Mutational analysis of a minibinder against a phage tail collar protein

The target is a phage tail collar domain-containing protein from Chromobacteriaceae.

Target sequence: MEAYIGSIIPFAFDYPPVDWAQCQGQTLQVSQNQALFAVIGNHYGGNGSTNFQLPNLCGRMPISIGPAQPTYNLPSYAIGNFGGQQTVALLTSNMPLHAHGTSAVNVSFQASTVANPNPPASTPSTSNPYLGASGGGTGLATIWSQQLESPVTVKGLGLSGNTDVAGGTTPVSVLNPFLALNFCIAVQGLFPTRQ

Starting minibinder sequence: SDPEKTLKFEFDGLTITTKAQKYKKFANFYAYVQTKDGWIEVRKKAPIDEDNKDEDHEVEVEFDYDGKTYTIVMKLTKDGELEAEATAKPN

Co-folded model of the target and the binder:
Amino acid sequence: MEAYIGSIIPFAFDYPPVDWAQCQGQTLQVSQNQALFAVIGNHYGGNGSTNFQLPNLCGRMPISIGPAQPTYNLPSYAIGNFGGQQTVALLTSNMPLHAHGTSAVNVSFQASTVANPNPPASTPSTSNPYLGASGGGTGLATIWSQQLESPVTVKGLGLSGNTDVAGGTTPVSVLNPFLALNFCIAVQGLFPTRQ
Amino acid sequence: SDPEKTLKFEFDGLTITTKAQKYKKFANFYAYVQTKDGWIEVRKKAPIDEDNKDEDHEVEVEFDYDGKTYTIVMKLTKDGELEAEATAKPN
Repeated sequence: MEAYIGSIIPFAFDYPPVDWAQCQGQTLQVSQNQALFAVIGNHYGGNGSTNFQLPNLCGRMPISIGPAQPTYNLPSYAIGNFGGQQTVALLTSNMPLHAHGTSAVNVSFQASTVANPNPPASTPSTSNPYLGASGGGTGLATIWSQQLESPVTVKGLGLSGNTDVAGGTTPVSVLNPFLALNFCIAVQGLFPTRQ
Repeated sequence: SDPEKTLKFEFDGLTITTKAQKYKKFANFYAYVQTKDGWIEVRKKAPIDEDNKDEDHEVEVEFDYDGKTYTIVMKLTKDGELEAEATAKPN
């Protein structure tokens, strides 16, 4: 059975039949392929005068041309259009807004229960950077309470920096499950005339 | 039909793969030419009849690339071997 010139058929064998070529984007000469050029032109590449290219379906899925129905919200394509990618990079710009809980985050504030030195220094310094007991003798500081009463928020304690790094930078694959077949185009055959 | 024959060689910085396969009424010859700008396919049939079916079959194909006309001569010998060579001349 003879096919129309320009027919594209997926075959289960890995070679092109007689009068067919694999759709691998190769350049053909117009002088040797006048009928095929009259059918497909240079919609897939080439200079359109001495040469033209076949469709390149290597690693690509074919889709239909024409306007999409408005109710399906699908894009429209013209013959020879191509696009898409096998992977996508996730960026901060394409992640949902999110926040992390702090219920398991603890801040501890520690003080020495003994005076060291005794009596302690009256001024904080790099040598004496810790709060501690006031030590023995007259003038003891009585600043520790058994209960929290009438609290006020003090200043001077801050938390800065970022959370730990999480996640990776590897692009995510968006390939559907697929099965590779040998797409070929008829370079000889019946000429597809218009009505 | 006979098994397909393949011959690969370098010419003028181009990688050329030739293929031939013999059928009852013709022998198909293909040349696949890898260039830095993509690849080119040329093909030609050699007719087979009662007079030549046991003889060598030979074709000549041409293509233009990078300001030159290339000619590839492909021969399928009566012993079933594929031979090929290429030449080039400025346009």

All structures and effects on binding described here are computed predictions, not measurements.

The first mutant carries E41Y. In the starting design, which serves as the parent, Glu41 lies on the binder's fourth strand. It hydrogen-bonds to target Gln26, rests against that residue and Leu28, and pairs its backbone with that of target Thr27. Predicted binding is reduced, and the parent is kept. The model cannot place this mutant on the target reliably. A plausible reason is that the bulky ring fits poorly where a carboxylate could accept a hydrogen bond from the glutamine.

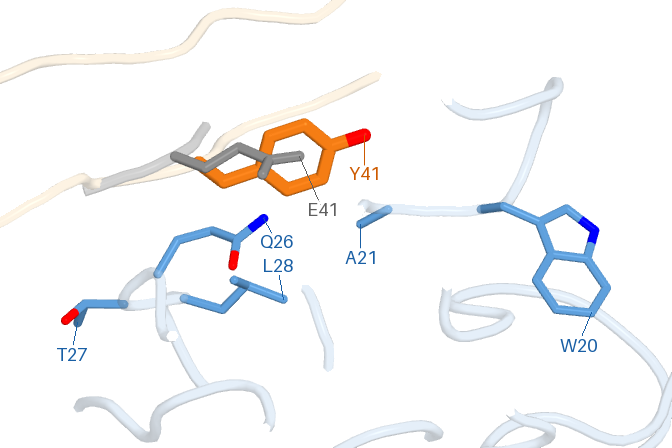
E41Y, with the old side chain in gray, the new one in orange, and target Trp20, Ala21, Gln26, Thr27 and Leu28 in blue. Each close-up shows one of several predicted models, with close polar atoms joined by dashes; the description keeps to bonds found in a majority of the models.

The mutation F63T alters the binder's fifth strand, where Phe63 lies against target Gln29. Predicted affinity falls, so Phe63 stays. No dependable bound arrangement emerges. Threonine generally suits a strand, but it is probably too small to cover the glutamine as the broad face of a phenyl ring can.

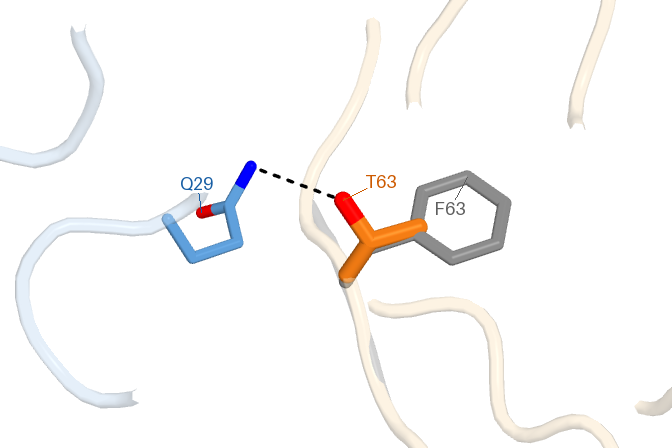
F63T beside target Gln29.

The double mutant R43V/E62V replaces two charged binder residues. Arg43, on the fourth strand, donates a hydrogen bond to the backbone of target Trp20, while Glu62, on the fifth, bonds through its own backbone to Gln32 in a target helix. This mutant is less likely to bind, by the model, and is set aside. Its position on the target is uncertain. Valine cannot reproduce the arginine's hydrogen bond, which may account for the loss, although this comparison does not separate the two mutations.

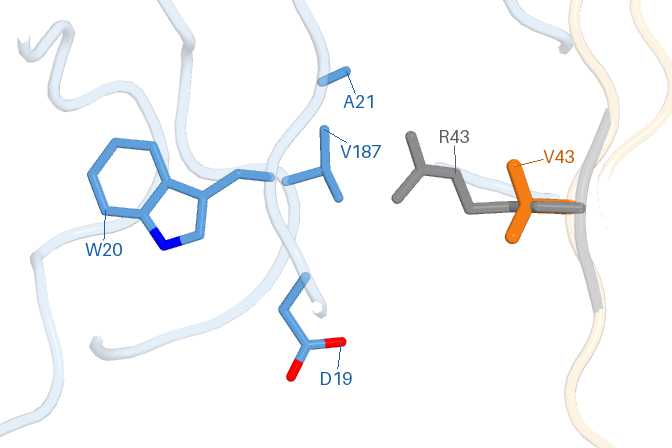
R43V, with the mutant laid onto the parent's pose, near target Asp19, Trp20, Ala21 and Val187.

In E41D, the binder glutamate that contacts target Gln26, Thr27 and Leu28 is shortened by one methylene group. Predicted binding is essentially unchanged, and the parent retains Glu41. Aspartate makes the same hydrogen bond to Gln26, the same packing contacts and the same backbone pairing with Thr27. Set beside the tyrosine result, this suggests that the carboxylate matters more than its exact reach.

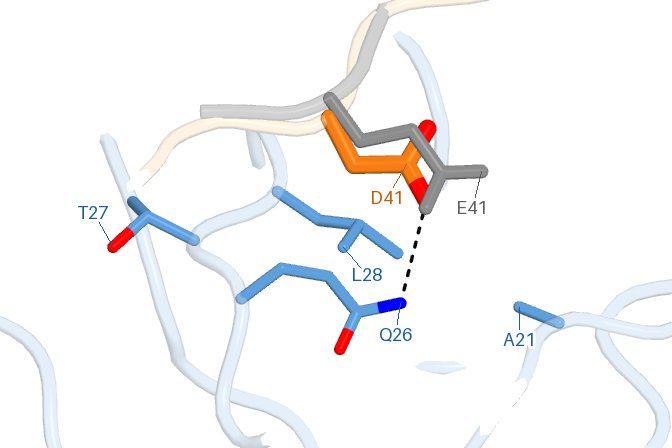
E41D among target Ala21, Gln26, Thr27 and Leu28.

R43L puts leucine in place of the binder arginine that reaches the backbone of target Trp20. The mutant is expected to be a weaker binder and is not carried forward. The model gives no trustworthy complex. Leucine can mimic the hydrocarbon stem of arginine, but its side chain has no donor for a backbone carbonyl, so the polar tip appears to be the useful part.

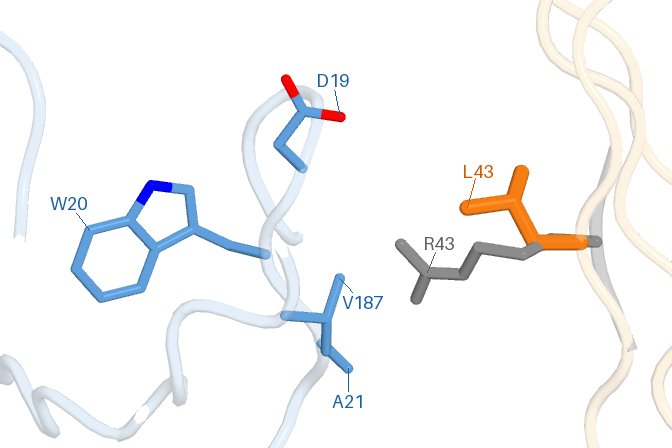
R43L superimposed on the parent's pose, with target Asp19, Trp20, Ala21 and Val187.

T15D/W39E introduces two acidic residues into the binder. Thr15, on the second strand, has no persistent contact with the target. Trp39, on the fourth, lies against target Gln24 and Gln26 and shares a backbone hydrogen bond with Thr27. The pair is inferior by the score, and neither mutation is kept. The binding geometry is unresolved. Loss of the tryptophan's packing surface is a reasonable explanation, but an aspartate at position 15 could also unsettle its strand.

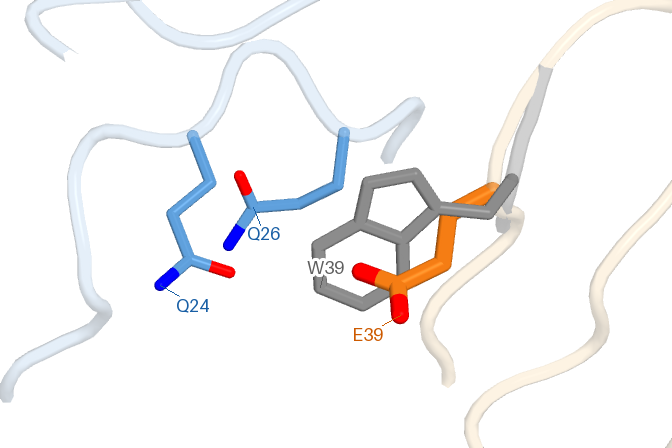
W39E, with the mutant overlaid on the parent's pose, beside target Gln24 and Gln26.

R43V is next made alone, changing the residue that bonds to target Trp20 while leaving binder Glu62 in place. Predicted affinity falls, and Arg43 is retained. Again there is no well-defined complex. R43V thus needs no help from E62V to do harm, and its agreement with R43L supports the inference that a nonpolar side chain cannot stand in for the hydrogen-bond donor here.

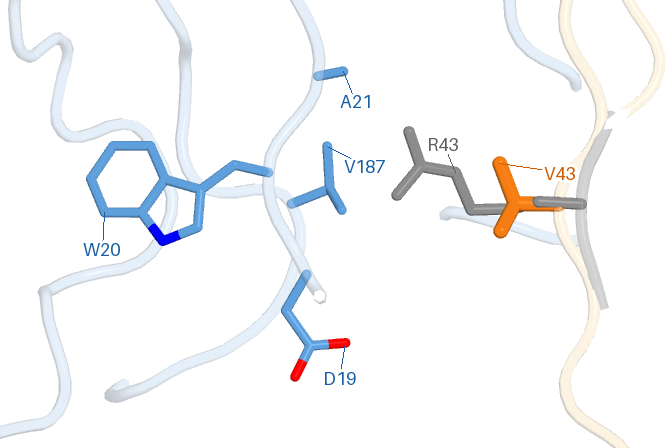
The single mutant R43V placed on the parent's pose, with target Asp19, Trp20, Ala21 and Val187.

W39M exchanges the binder's indole ring, which covers target Gln24 and Gln26, for a flexible thioether chain. Predicted binding is reduced, leaving the parent as it was. The mutant's contacts cannot be assigned with confidence. In this sequence background, the slimmer methionine may provide too little surface to hold the complex in place.

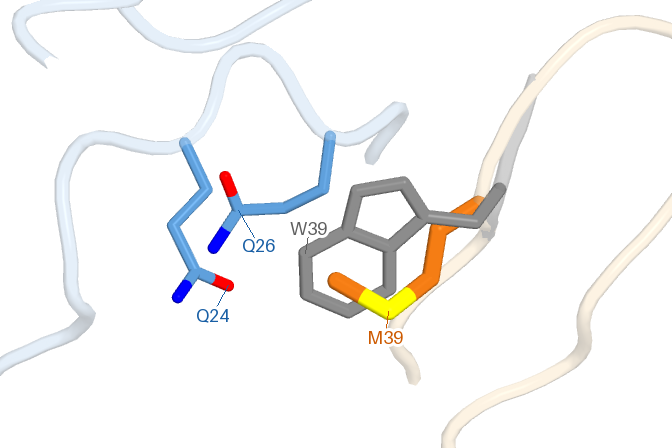
W39M next to target Gln24 and Gln26.

E41F places a phenyl ring at the binder position that hydrogen-bonds to target Gln26 and touches Leu28. By the model, the mutant is less likely to bind, and Glu41 remains. As with tyrosine, no convincing placement is found. Both aromatic residues fare worse than either acid, which could reflect their bulk, the missing carboxylate, or both.

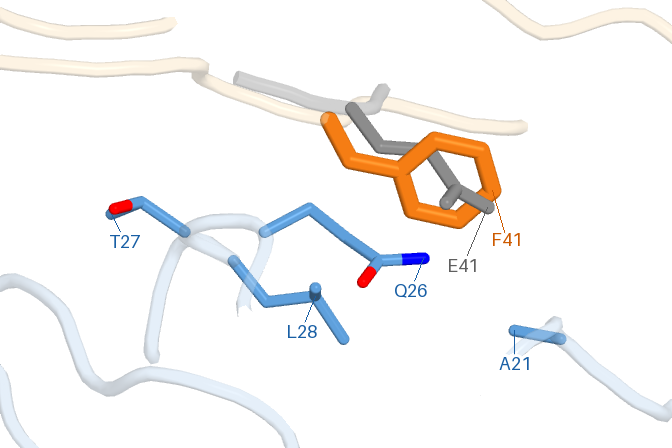
E41F with target Ala21, Gln26, Thr27 and Leu28.

W39M/E62T combines mutations on the binder's fourth and fifth strands. In the parent, Trp39 contacts target Gln24, Gln26 and Thr27, and the backbone of Glu62 bonds to target Gln32. Predicted binding is improved, and this mutant becomes the parent. Met39 rests against Gln24 and Gln26 and preserves the pairing with Thr27, while Thr62 keeps the backbone bond to Gln32. Since W39M alone is unfavorable, E62T makes the difference, at least alongside Met39. No new contact explains the gain. Threonine, being β-branched, favors an extended backbone and may steady the fifth strand.

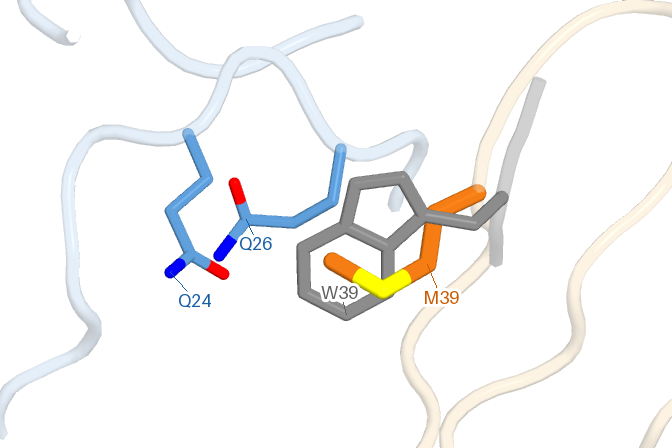
The W39M mutation of W39M/E62T, beside target Gln24 and Gln26.

On this parent, T62S/D64Y changes two residues of the fifth strand. Thr62 has the backbone bond to target Gln32, and Asp64 only grazes target Gln29. Predicted affinity falls sharply, and both mutations are discarded. The model does not settle on a bound structure. Serine lacks the branching of threonine and may loosen the strand, or tyrosine may crowd the area around Gln29; their effects cannot be told apart.

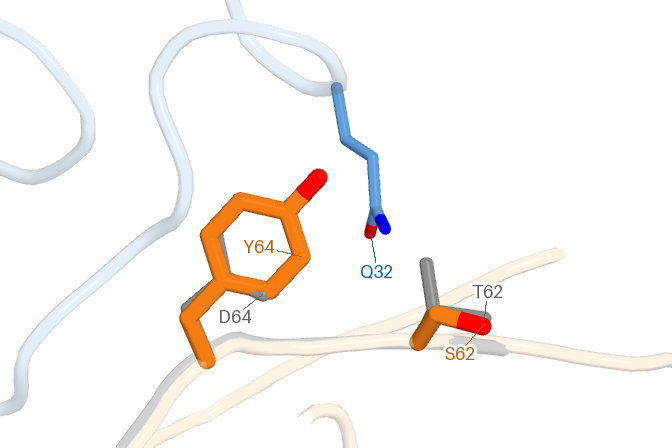
T62S/D64Y laid onto the parent's pose, with target Gln32.

I40Q/E41M alters neighbors on the binder's fourth strand. Ile40 makes marginal contact with target Thr27 and Gln29, and Glu41 supplies the hydrogen bond to target Gln26. The mutant is expected to be a much weaker binder, so the parent stands. Its interface cannot be modelled reliably. Methionine, like the aromatic residues, removes the carboxylate at position 41, but losing the strand-favoring isoleucine could contribute as well.

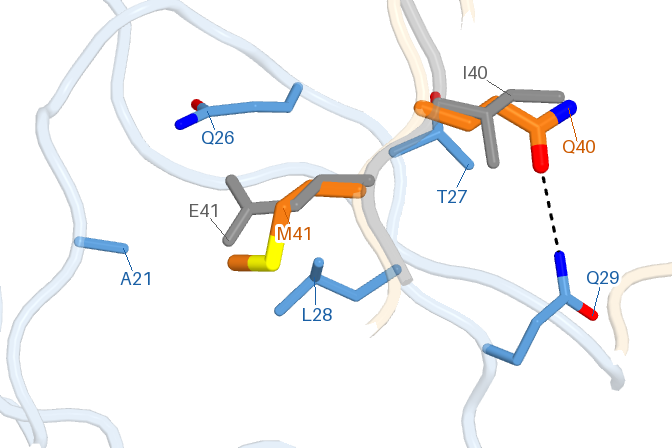
I40Q/E41M among target Ala21, Gln26, Thr27, Leu28 and Gln29.

N28A trims a side chain on the binder's third strand, where Asn28 lightly brushes target Val18. Predicted affinity rises markedly, and the mutant is adopted as the parent, with Met39 and Thr62 carried along. Ala28 makes no lasting contact with the target, so the contacts alone do not explain the result. One possibility is that the polar amide is awkward beside the hydrophobic valine, and that removing it lets binder Tyr23 and Phe26, which both lie against Val18, settle more comfortably.

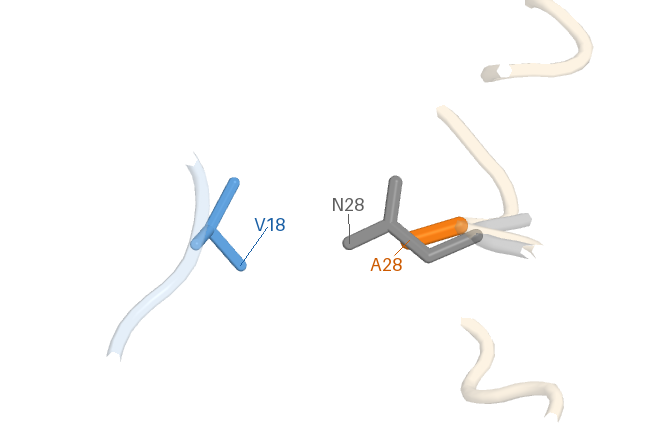
N28A near target Val18.

M39H/K45R makes two changes along the binder's fourth strand. In the current parent, Met39 touches target Gln26 and pairs with the backbone of Thr27, while Lys45 forms a salt bridge with target Asp19. This mutant is far inferior by the score and is dropped. Its bound orientation is in doubt. Histidine is more polar and less adaptable than methionine, and arginine keeps the positive charge but alters its reach and shape. Either change could be responsible.

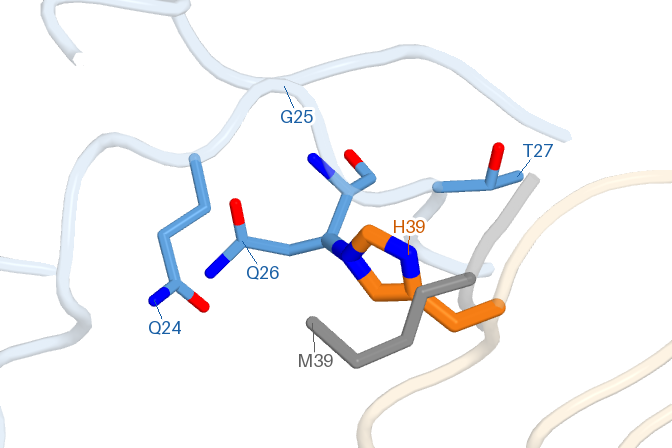
M39H with target Gln24, Gly25, Gln26 and Thr27.

M39Q replaces the binder methionine lying against target Gln26 with an amide side chain of similar length. Predicted binding is greatly reduced, and Met39 is kept. Gln39 still makes the backbone hydrogen bond to target Thr27, but the packing against Gln26 is gone. Backbone pairing therefore seems insufficient at this position without a nonpolar side chain to cover the adjacent target surface.

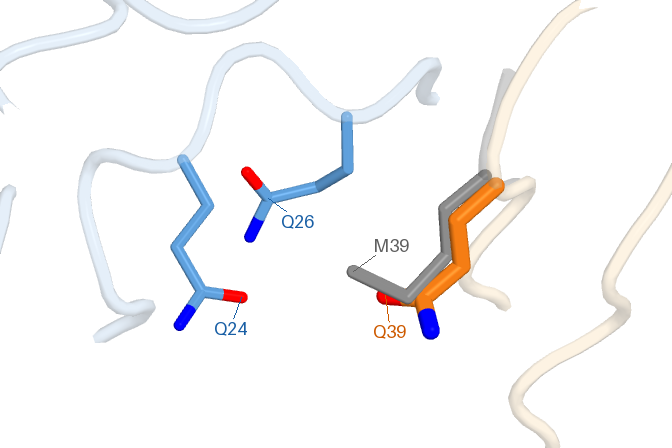
M39Q beside target Gln24 and Gln26.

The best design overall is N28A/W39M/E62T. Its interface is modelled with confidence, and it is expected to be a much stronger binder than the starting design.

Its sequence is: SDPEKTLKFEFDGLTITTKAQKYKKFAAFYAYVQTKDGMIEVRKKAPIDEDNKDEDHEVEVTFDYDGKTYTIVMKLTKDGELEAEATAKPN

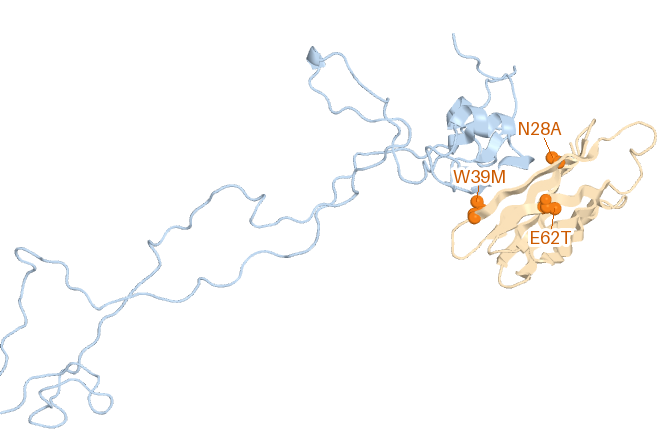
The whole final complex, with the target in pale blue, the binder in pale orange, and side chains that differ from the start as orange spheres.

The predictions favor a binder whose fourth strand pairs with the backbone of target Thr27 through positions 39 and 41. Position 41 does best with a carboxylate, either glutamate or aspartate, that hydrogen-bonds to target Gln26 and lies against Leu28. Position 39 calls for a largely nonpolar side chain over target Gln26: tryptophan serves in the starting design, and methionine serves when Thr62 accompanies it. Farther along, the favored design keeps Arg43 as a donor to the backbone of target Trp20 and Lys45 opposite target Asp19.

On the binder's fifth strand, the predictions prefer threonine at position 62, whose backbone meets target Gln32, and the ring of Phe63 against target Gln29. Around target Val18, they favor a small alanine at binder position 28 together with the aromatic Tyr23 and Phe26, although those two are never varied. The changes to avoid, by the model, are aromatic residues at 41, aliphatic residues at 43, polar replacements at 39, and shrinking Phe63 to threonine.